# Coenzyme A-binding protein (Campylobacterales): minibinder variants at a two-helix site

The target is a coenzyme A-binding protein from Campylobacterales; the sequence used here may be one domain of a longer protein. The binder is a helical minibinder of 92 residues. Every structure and every outcome on this page was computed, and no binding has been measured.

Target sequence: MLNNSQSKTIVDIIKKCKNIAVVGLSPNQNKPSYEVSKYLQERGYEIFPVYPKKCVILGKESVSSIRKINENVDLVLMFRKGEFATELIDDISAKGIKNFWLQLGITNDNVRLLCEELGINFVQDACIKIEINKMEIDKQTANQ

Starting binder sequence: ESLLQRIKRYRAQAARLLRRLRRLKRRLRRAIRAGDEDGERRTRQKVKDTKQEIRALLVLAKILFRRRMREQGMKPGNDEQTEILQDEFNNL

A model of the two together, with the target as the first chain:
């Protein structure tokens, strides 16, 4: 078993975060970004779509940058290519956002080191929907 | 280590990587001229990785510079030394 410290960070994010900016949230219902975001919305998370084109996604108008979100943001969840994370960290730091998550299949080890330096909780290469399902299953077995 | 010392360290790292990037780009041109497909592929990957590392260091230096200015009660000023490195990077 690999020694992976992300497990505690993942649990803390899922339990404590409510307002999620989803970077690369596509209006195409067939995309993972849409499916995962809809799943989160169904569980009571507030979703703020970040997408280059202005449109309505999951009942919310998109914005082109997290800097344009007026509400407090607890977590940035990114479905863009890992290289984009380097550009995004400046906005995350400027807004005082404490949690940054790169979805399954997406990594950026340079940004991981930046987050360590900046005090930002970082998760990469993990699906938040899968992790929530695991926690719900574990909770059910612990209650028995 | 103070914020200023950290900023200087990350700038120095970026400068070293910019020199490496120049060498890698020359190597890449040589591999292309020689028809060395494996050398070209390997060198292109090293160029890409080096660029990503430089970008990360320059972003970090800018963030820490703004943080230092705020801690000193100063308006956000010109991060001139980091901008010189950024300009060099943009031209490569």
């Amino acid at each position: 078993m690999l020694n992976n410290s992300q497990s505690k960070t993942i649990v803390d994010i899922i339990k404590k975060c409510k307002n999620i900016a989803v970077v690369g949230l596509s209006p195409n219902q067939n995309k993972p970004s849409y499916e995962v975001s809809k799943y989160l919305q169904e569980r009571g998370y507030e979703i703020f779509p970040v997408y280059p084109k202005k449109c309505v996604i999951l009942g919310k108008e998109s914005v082109s940058s997290i800097r344009k979100i007026n509400e407090n943001v607890d977590l940035v969840l990114m479905f863009r290519k890992g290289e984009f994370a380097t550009e995004l960290i400046d906005d995350i730091s400027a807004k005082g956002i404490k949690n940054f998550w790169l979805q399954l299949g997406i990594t950026n080890d340079n940004v991981r080191l930046l987050c360590e330096e900046l005090g930002i909780n970082f998760v990469q290469d993990a699906c938040i929907k899968i992790e929530i399902n695991k926690m719900e299953i574990d909770k059910q077995t612990a209650n028995q | 280590e103070s914020l200023l010392q950290r900023i200087k360290r990350y700038r120095a790292q970026a400068a070293r990587l910019l020199r490496r990037l120049r060498r890698l780009k020359r190597r890449l041109r040589r591999a292309i001229r020689a028809g060395d497909e494996d050398g070209e592929r390997r060198t292109r990957q090293k160029v890409k990785d080096t660029k990503q590392e430089i970008r990360a260091l320059l972003v970090l230096a800018k963030i820490l510079f703004r943080r230092r200015m705020r801690e000193q009660g100063m308006k956000p000023g010109n991060d001139e030394q980091t901008e010189i490195l950024q300009d060099e990077f943009n031209n490569l």

The site lies on helical parts of the target. One stretch supplies Glu83, Thr86, Glu87, Ile89, Asp90 and Ser93, and another supplies Asn110, Leu114, Glu117 and Leu118. The surface is therefore mixed: acidic side chains surround a smaller apolar area formed by Ile89, Leu114 and Leu118.

The starting binder met this surface with its first two helices. On helix 1, Arg6 and Tyr10 both engaged the target's Glu117. On helix 2, Lys48 and Gln52 faced Glu83, Arg55 lay against Thr86, Ala56 sat on Asn110 and Leu114, and Leu60 and Ile63 covered the area around Leu118. Arg66 paired with Asp90. Helix 3 made no steady contact with the target.

Each variant below is compared with the parent, meaning the best design up to that point.

## 1. R6K

This substitution was on helix 1 of the binder, at the edge of the site. In the parent, Arg6 formed a salt bridge with the target's Glu117. Lysine is also positively charged, but its side chain ends in a simple amine instead of arginine's broad, flat group.

The variant came out ahead in the prediction and became the new parent. Lys6 kept the salt bridge and also lay closely against Glu117. The likely reason is that the charge match was preserved while the contact became more intimate.

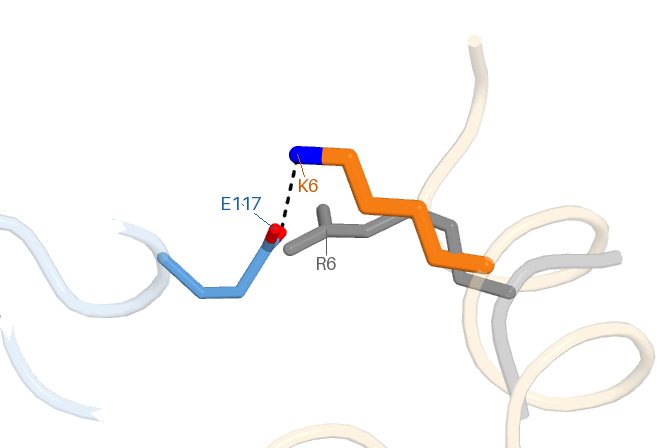
Close-up of R6K, with the old side chain in gray, the new one in orange and the target's Glu117 in blue. Only one of the repeated predictions is pictured each time, with dashes for its possible hydrogen bonds; the discussion ignores those that don't recur across predictions.

## 2. R55K

Position 55 is on helix 2, where the parent's Arg55 rested against the target's Thr86. The substitution again exchanged one positive side chain for another, this time with acidic Glu87 nearby.

Predicted affinity was essentially unchanged, and the parent stayed in place. Lys55 still covered Thr86 and added a salt bridge with Glu87. Since both side chains carry the same charge, the exchange was probably too conservative to matter much on its own.

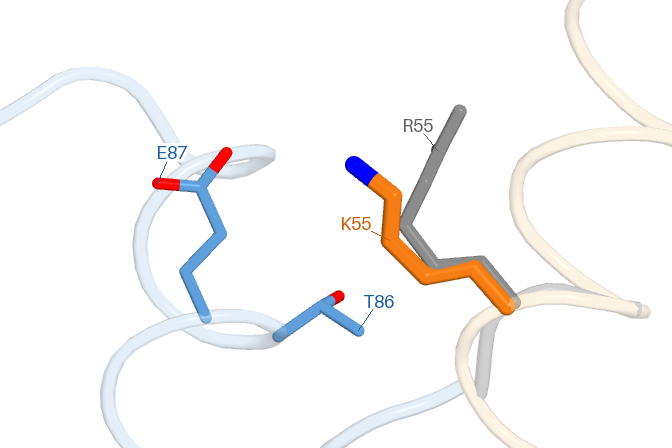
Close-up of R55K with the target's Thr86 and Glu87.

## 3. K8R + E80P

Lys8 is on helix 1 and Glu80 is at the start of helix 3. Neither touched the target steadily in the parent. K8R kept the positive charge, while E80P removed a negative charge and introduced the rigid ring of proline.

The variant scored level with the parent in silico and was not carried forward. Arg8 and Pro80 also stayed clear of the target. The flat result is what would be expected of changes away from the interface, and proline is often tolerated in the first turn of a helix.

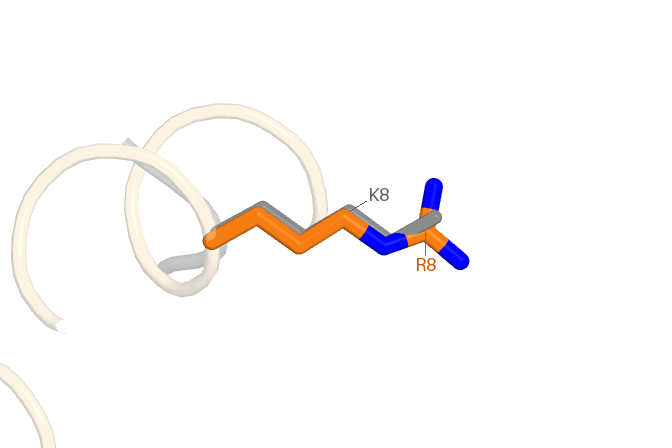
Close-up of K8R, where no target residue is close enough to be drawn.

## 4. E53Q + L64K

Both substitutions were on helix 2. Glu53 only grazed the target's Asn110, and Leu64 only grazed Leu118. E53Q removed a negative charge, while L64K replaced an apolar side chain with a positive one within reach of Glu117.

This variant underperformed the parent in silico, so the parent was kept. Lys64 did form a salt bridge with Glu117 and settled against it, but the binder's Lys6 and Tyr10 both lost their packing on that same residue. Elsewhere, the binder's Lys62 paired with Asp90 and its Arg67 hydrogen-bonded to Ser93, while Arg66 came close to the target's Arg67, which has the same charge. A plausible reading is that the new lysine competed for a glutamate already in use. Gln53 still only skimmed Asn110.

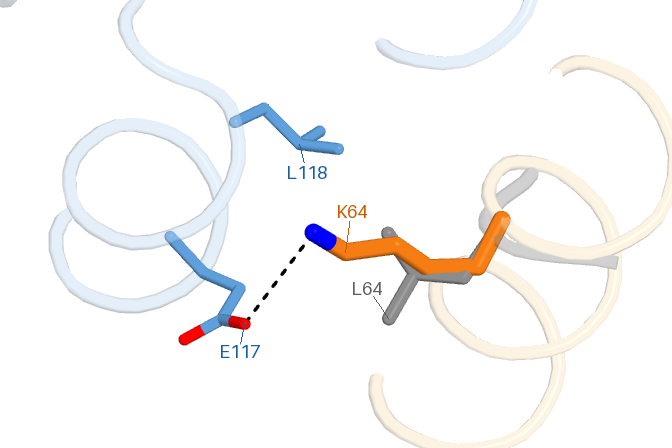
Close-up of L64K with the target's Glu117 and Leu118.

## 5. E53N + R55T + V59W + R67E

All four positions are on helix 2. In the parent, Glu53 brushed Asn110 and Arg55 packed on Thr86. Val59 lightly touched Thr86, Ile89, Asp90 and Leu114, and Arg67 grazed Ser93 and Leu118. The variant shortened two side chains, placed a large aromatic ring in the middle of the helix and reversed the charge at position 67.

Predicted affinity was far lower, and the parent was retained. The model no longer placed the binder reliably, so no new contacts can be described. The bulk of Trp59 or the loss of positive charge facing an acidic surface could be responsible, but the four changes cannot be separated.

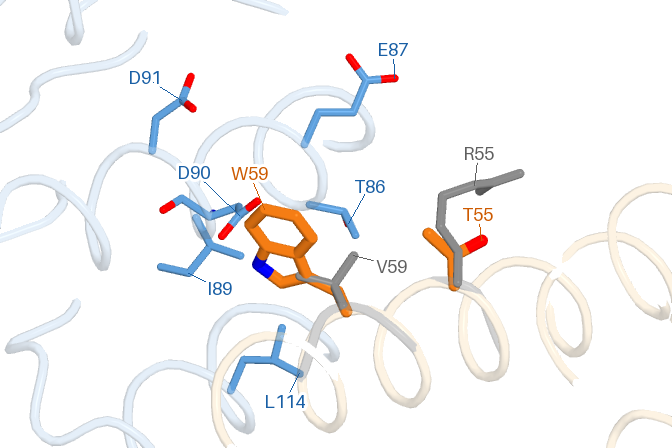
Close-up of V59W and R55T, with the variant laid onto the earlier design's pose, showing the target's Thr86, Glu87, Ile89, Asp90, Asp91 and Leu114.

## 6. E53V + A56Q + V59I + R67S

This set also fell on helix 2. Ala56 packed on the target's Asn110 and Leu114, while Glu53, Val59 and Arg67 made only light contacts, as before. A56Q put a longer, polar side chain where a small one had been. V59I added a little apolar bulk, E53V removed a charge, and R67S removed another along with most of the side chain's length.

The variant fell far behind in the prediction and was dropped. Its binding position was again too uncertain to interpret. One possible cause is that glutamine was too large and too polar for the spot filled by Ala56, although the other three changes may have contributed.

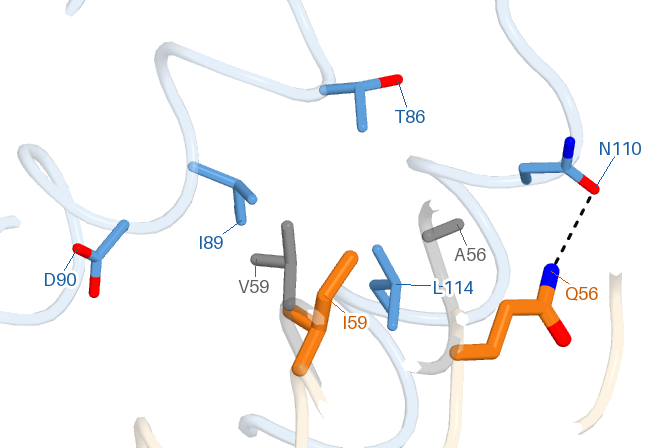
Close-up of A56Q and V59I with the target's Thr86, Ile89, Asp90, Asn110 and Leu114.

## 7. D79L

Asp79 is in the loop just before helix 3 and had no steady contact with the target. The substitution replaced an acidic side chain with an apolar one of similar size.

The prediction showed no meaningful difference, and the parent remained unchanged. Leu79 did not reach the target either. Elsewhere, the binder's Lys62 gained a salt bridge with Asp90, while its Arg66 moved near the like-charged Arg67 of the target. The distance of the loop from the site probably explains why the change mattered so little.

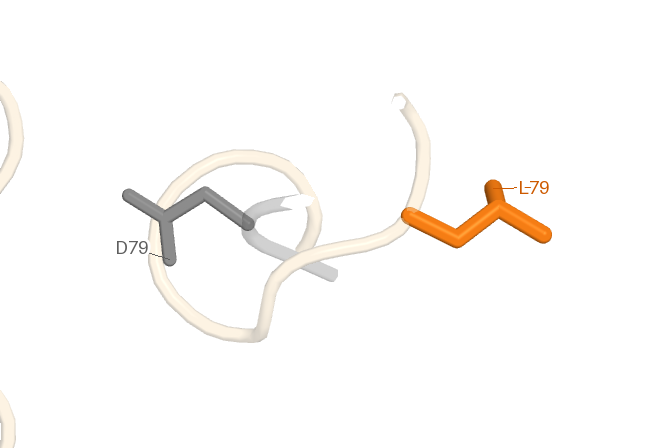
Close-up of D79L, with the old binder laid onto the new pose and no target residue close enough to be drawn.

## 8. K48R + E53A + R55K + F65H

Four helix 2 positions changed together. In the parent's model, Lys48 only skimmed Glu83, Glu53 grazed Asn110, Arg55 packed on Thr86, and Phe65 had no steady target contact. The set kept the positive charge at positions 48 and 55, removed the negative charge at 53 and made position 65 more polar.

Predicted affinity was higher, and all four substitutions passed into the new parent. Lys55 packed on Thr86 and Glu87 and formed a salt bridge with Glu87. Ala53 still just touched Asn110, while Arg48 and His65 made no steady contact. Removing Glu53's negative charge from an acidic neighborhood may have helped. R55K alone had made no clear difference, and the gain cannot be assigned to any one change.

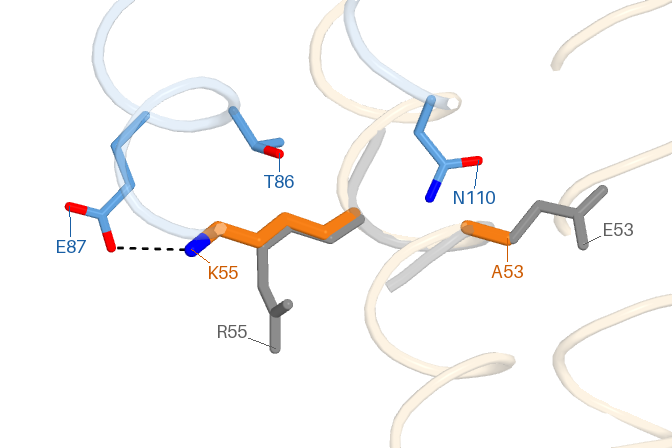
Close-up of R55K and E53A with the target's Thr86, Glu87 and Asn110.

## 9. Q52N + R67I

In the new parent, Gln52 packed on the target's Glu83, and Arg67 lightly touched Glu117 and Leu118. Q52N kept the amide group but shortened the side chain. R67I exchanged a long, charged side chain for a compact apolar one.

The variant scored below the parent in silico and was not kept. Asn52 lost Glu83 and only brushed Asn110, while Ile67 merely grazed Leu118. Ile63 gained packing on Ile89, but Lys55 lost both its packing and its salt bridge with Glu87. The shorter Asn52 and the missing charge at position 67 are both reasonable suspects, and the pair does not distinguish them.

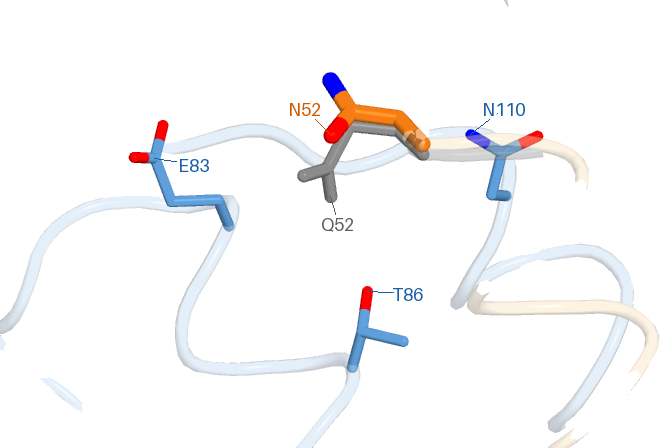
Close-up of Q52N with the target's Glu83, Thr86 and Asn110.

## 10. Y10L

This single substitution was on helix 1. The parent's Tyr10 hydrogen-bonded to the target's Glu117 and packed against it. Leucine is apolar and has neither a hydroxyl group nor an aromatic ring.

Predicted affinity was lower, and the parent stood. Leu10 made no steady contact with the target. Because nothing else was changed, the loss can be linked to this position, most likely because leucine cannot form a side-chain hydrogen bond with a charged glutamate.

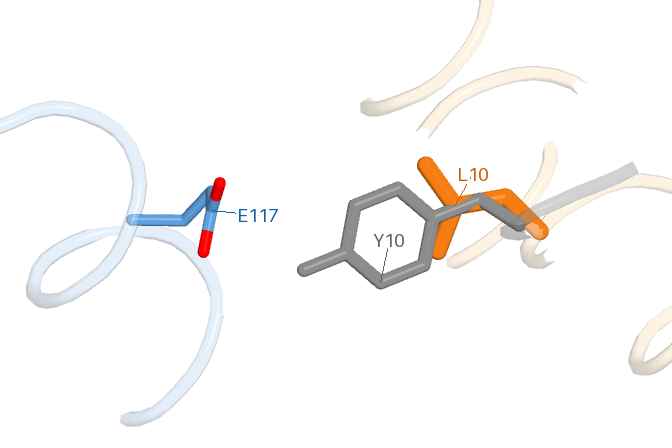
Close-up of Y10L with the target's Glu117.

## 11. A61I + K62R

Ala61 and Lys62 are neighbors on helix 2, and neither had a steady contact with the target in the parent. A61I added apolar bulk, while K62R kept the positive charge.

The variant outperformed the parent in silico, and both substitutions were carried forward. Ile61 and Arg62 still made no steady target contact, and Lys55 lost its packing on Glu87 while keeping the salt bridge. The contacts do not explain the improvement, and the two changes were not tested apart.

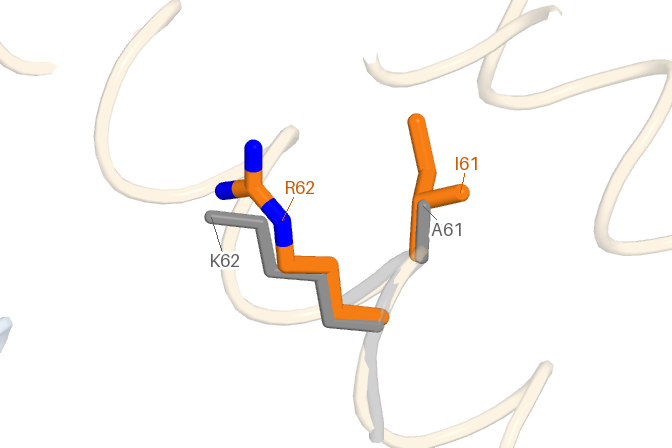
Close-up of A61I and K62R, where no target residue is close enough to be drawn.

## 12. Q81R + I84E

Both positions are on helix 3, away from the target. Q81R introduced a positive charge, and I84E replaced an apolar side chain with a negative one.

Predicted affinity held steady, so the parent was unchanged. Neither new side chain reached the target. With no direct partner there, the added charges probably had little influence on the interface.

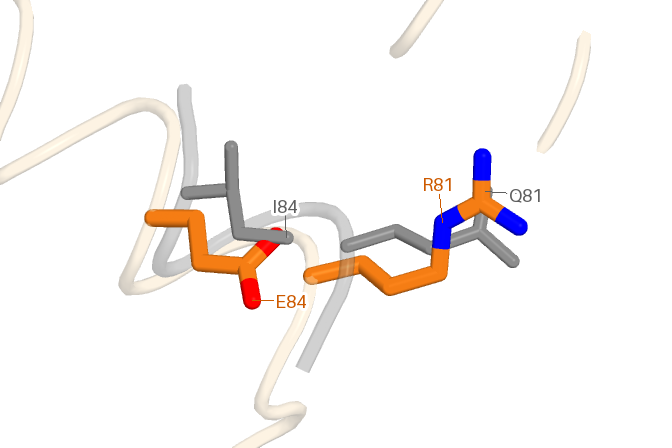
Close-up of Q81R and I84E, where no target residue is close enough to be drawn.

## 13. A53I + K55R + I63V + R67M

In this parent, Ala53 lightly touched Asn110, and Lys55 packed on Thr86 and paired with Glu87. Ile63 covered Asp90, Ser93 and Leu118. The side chain of Arg67 hydrogen-bonded to the backbone of Leu118 and packed on that residue. The variant enlarged position 53, returned arginine to 55, trimmed 63 and removed the charge at 67.

It came out behind in the prediction, and the parent was kept. Arg55 held its salt bridge but lost Thr86, Val63 lost Asp90, and Met67 only grazed Leu118. Ala56 also lost its packing on Asn110. Val59 gained Ile89, while Arg66 approached the like-charged Arg67 of the target. Methionine's inability to replace arginine's hydrogen bond is one likely factor among several.

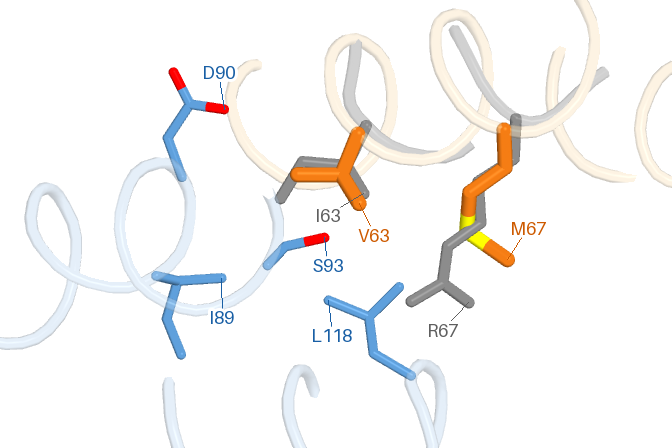
Close-up of I63V and R67M with the target's Ile89, Asp90, Ser93 and Leu118.

## 14. K55R + L64H

Lys55 again packed on Thr86 and paired with Glu87, while Leu64 grazed Leu118. K55R kept the charge, and L64H placed a polar aromatic ring near Glu117.

The variant's predicted affinity was below the parent's, and neither substitution was retained. Arg55 kept the salt bridge but no longer packed on Thr86. His64 hydrogen-bonded to Glu117 and packed on it, yet Lys6 lost its own packing there. As with L64K, the new contact may have come at the expense of an existing one.

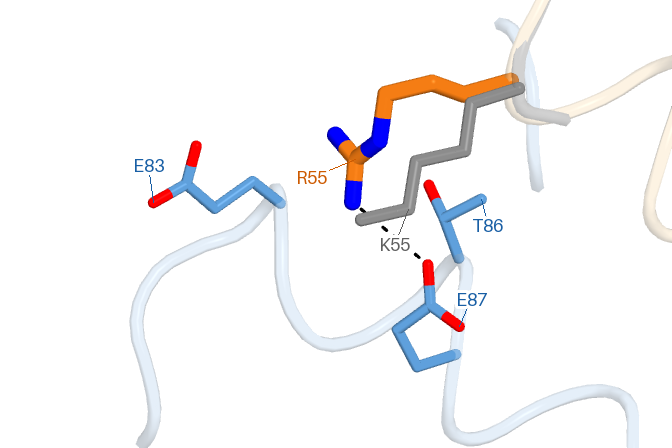
Close-up of K55R with the target's Glu83, Thr86 and Glu87.

## 15. V59A + I63T + R66V + R67Y

These helix 2 positions faced the target's Asp90 and Leu118. Val59 lightly touched Thr86, Ile89 and Asp90, and Ile63 packed on Asp90, Ser93 and Leu118. Arg66 formed a salt bridge with Asp90, and Arg67 engaged Leu118 as before. The variant reduced apolar bulk at 59 and 63 and removed both positive charges.

It was predicted to be far weaker, and the parent was left as it was. The model gave no dependable placement from which to read contacts. Losing the positive partner of Asp90 probably hurt, but the combination does not show how much each change contributed.

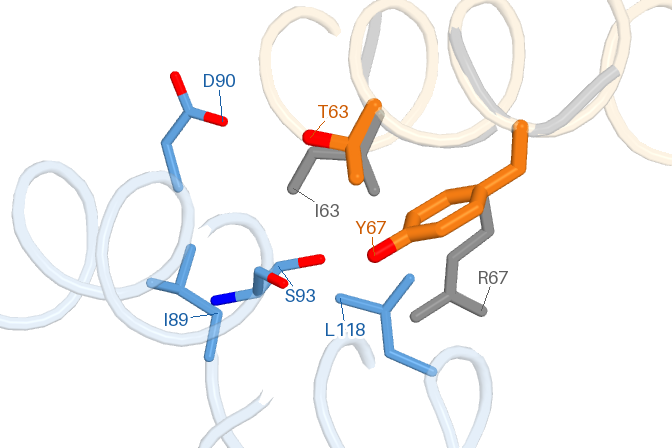
Close-up of R67Y and I63T, with the variant laid onto the earlier design's pose, showing the target's Ile89, Asp90, Ser93 and Leu118.

## 16. Y10K + A53V

Tyr10 hydrogen-bonded to Glu117 and packed on it, while Ala53 barely met Asn110. Y10K offered a positive charge to the same glutamate, and A53V added a little apolar bulk.

The variant underperformed in silico, leaving the parent in place. Lys10 did form a salt bridge with Glu117 but lacked tyrosine's packing. Lys6 lost its packing on Glu117, and Ala56 lost Asn110. Charge alone may not have made up for the missing aromatic ring, though A53V could also have contributed.

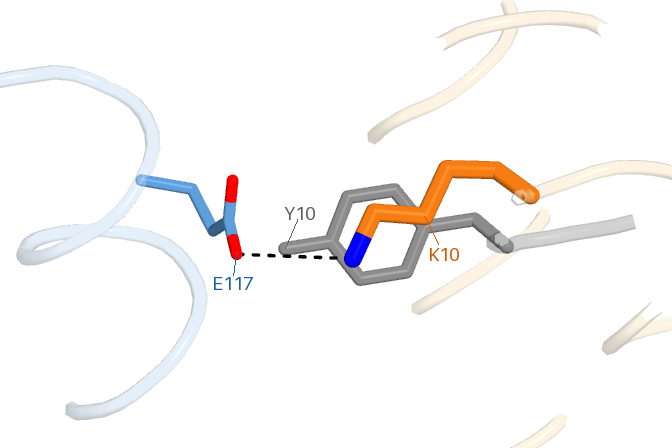
Close-up of Y10K with the target's Glu117.

## 17. A56E + R67K

Ala56 packed on Asn110 and Leu114, and Arg67 both hydrogen-bonded to the backbone of Leu118 and packed on that residue. A56E introduced a longer, negatively charged side chain, while R67K kept the positive charge.

Predicted affinity dropped sharply, and the parent was retained. No trustworthy placement of the binder emerged. A charged glutamate in the small space beside Leu114 is a plausible cause, but R67K was not tested separately.

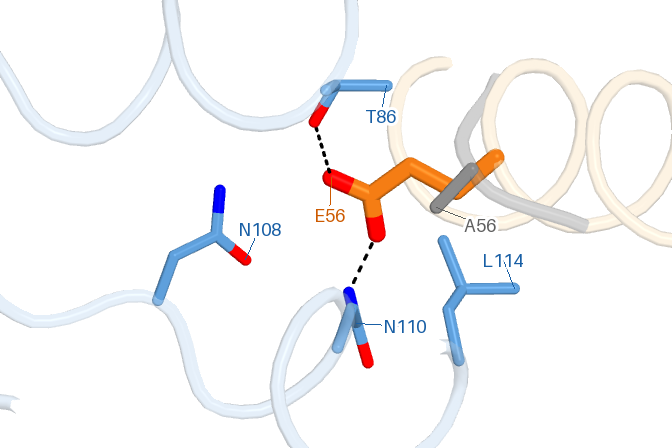
Close-up of A56E with the target's Thr86, Asn108, Asn110 and Leu114.

## 18. N78P

Asn78 is in the loop before helix 3 and had no steady target contact. The substitution exchanged a flexible polar residue for a rigid one.

The variant matched the parent in the prediction, and the parent was kept. Pro78 also stayed away from the target, which probably accounts for the neutral result.

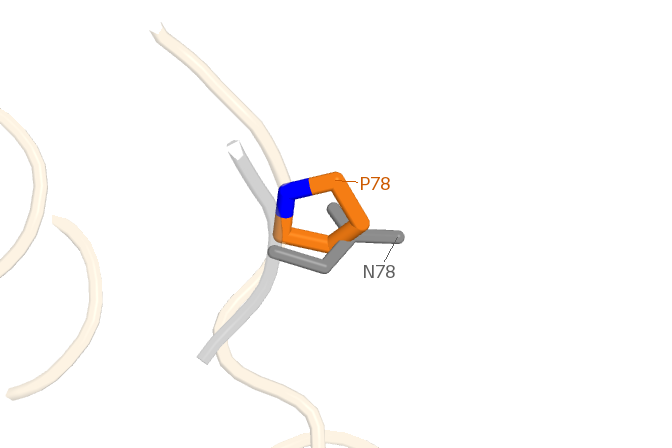
Close-up of N78P, where no target residue is close enough to be drawn.

## The best design

The best design was the parent established by A61I + K62R. Relative to the starting binder it carries R6K, K48R, E53A, R55K, A61I, K62R and F65H, and its predicted affinity is far higher.

Final binder sequence: ESLLQKIKRYRAQAARLLRRLRRLKRRLRRAIRAGDEDGERRTRQKVRDTKQAIKALLVLIRILHRRRMREQGMKPGNDEQTEILQDEFNNL

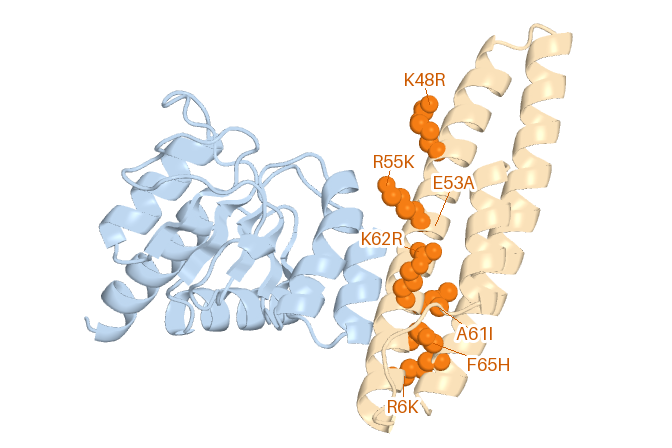
The whole final complex, with the target in pale blue, the binder in pale orange and the side chains that differ from the start shown as orange spheres.

## What this target wants from a binder

The predictions favored positive side chains facing the target's acidic rim. Lys6 suited Glu117, and Arg66 paired with Asp90. At position 55, lysine and arginine were equivalent when exchanged alone; lysine is in the best design, and the later returns to arginine lost ground only alongside other changes.

Tyrosine at position 10 had the clearest support. Leucine alone lowered predicted affinity, and lysine also fell short, though together with A53V. A side chain that both packs on Glu117 and hydrogen-bonds to it appears preferable to one that does only part of the job.

The center of the interface favored a close apolar fit. Leu60 and Ile63 covered the area around Leu118, and Ala56 fitted against Asn110 and Leu114. Longer polar or charged residues at 56 appeared only in variants that fell far behind, so a small residue is the safer choice there. Arg67 is also worth keeping for its contacts with Leu118, although every replacement was tested in company.

The predictions advise against drawing new polar groups from position 64 toward Glu117, since both attempts disturbed Lys6 and scored lower. Changes in the loop before helix 3 and on helix 3 itself were neutral, which suggests freedom there but little to gain. Finally, the improvement with A61I + K62R is a reminder that useful positions can lie outside the direct contacts, even when the model does not show why.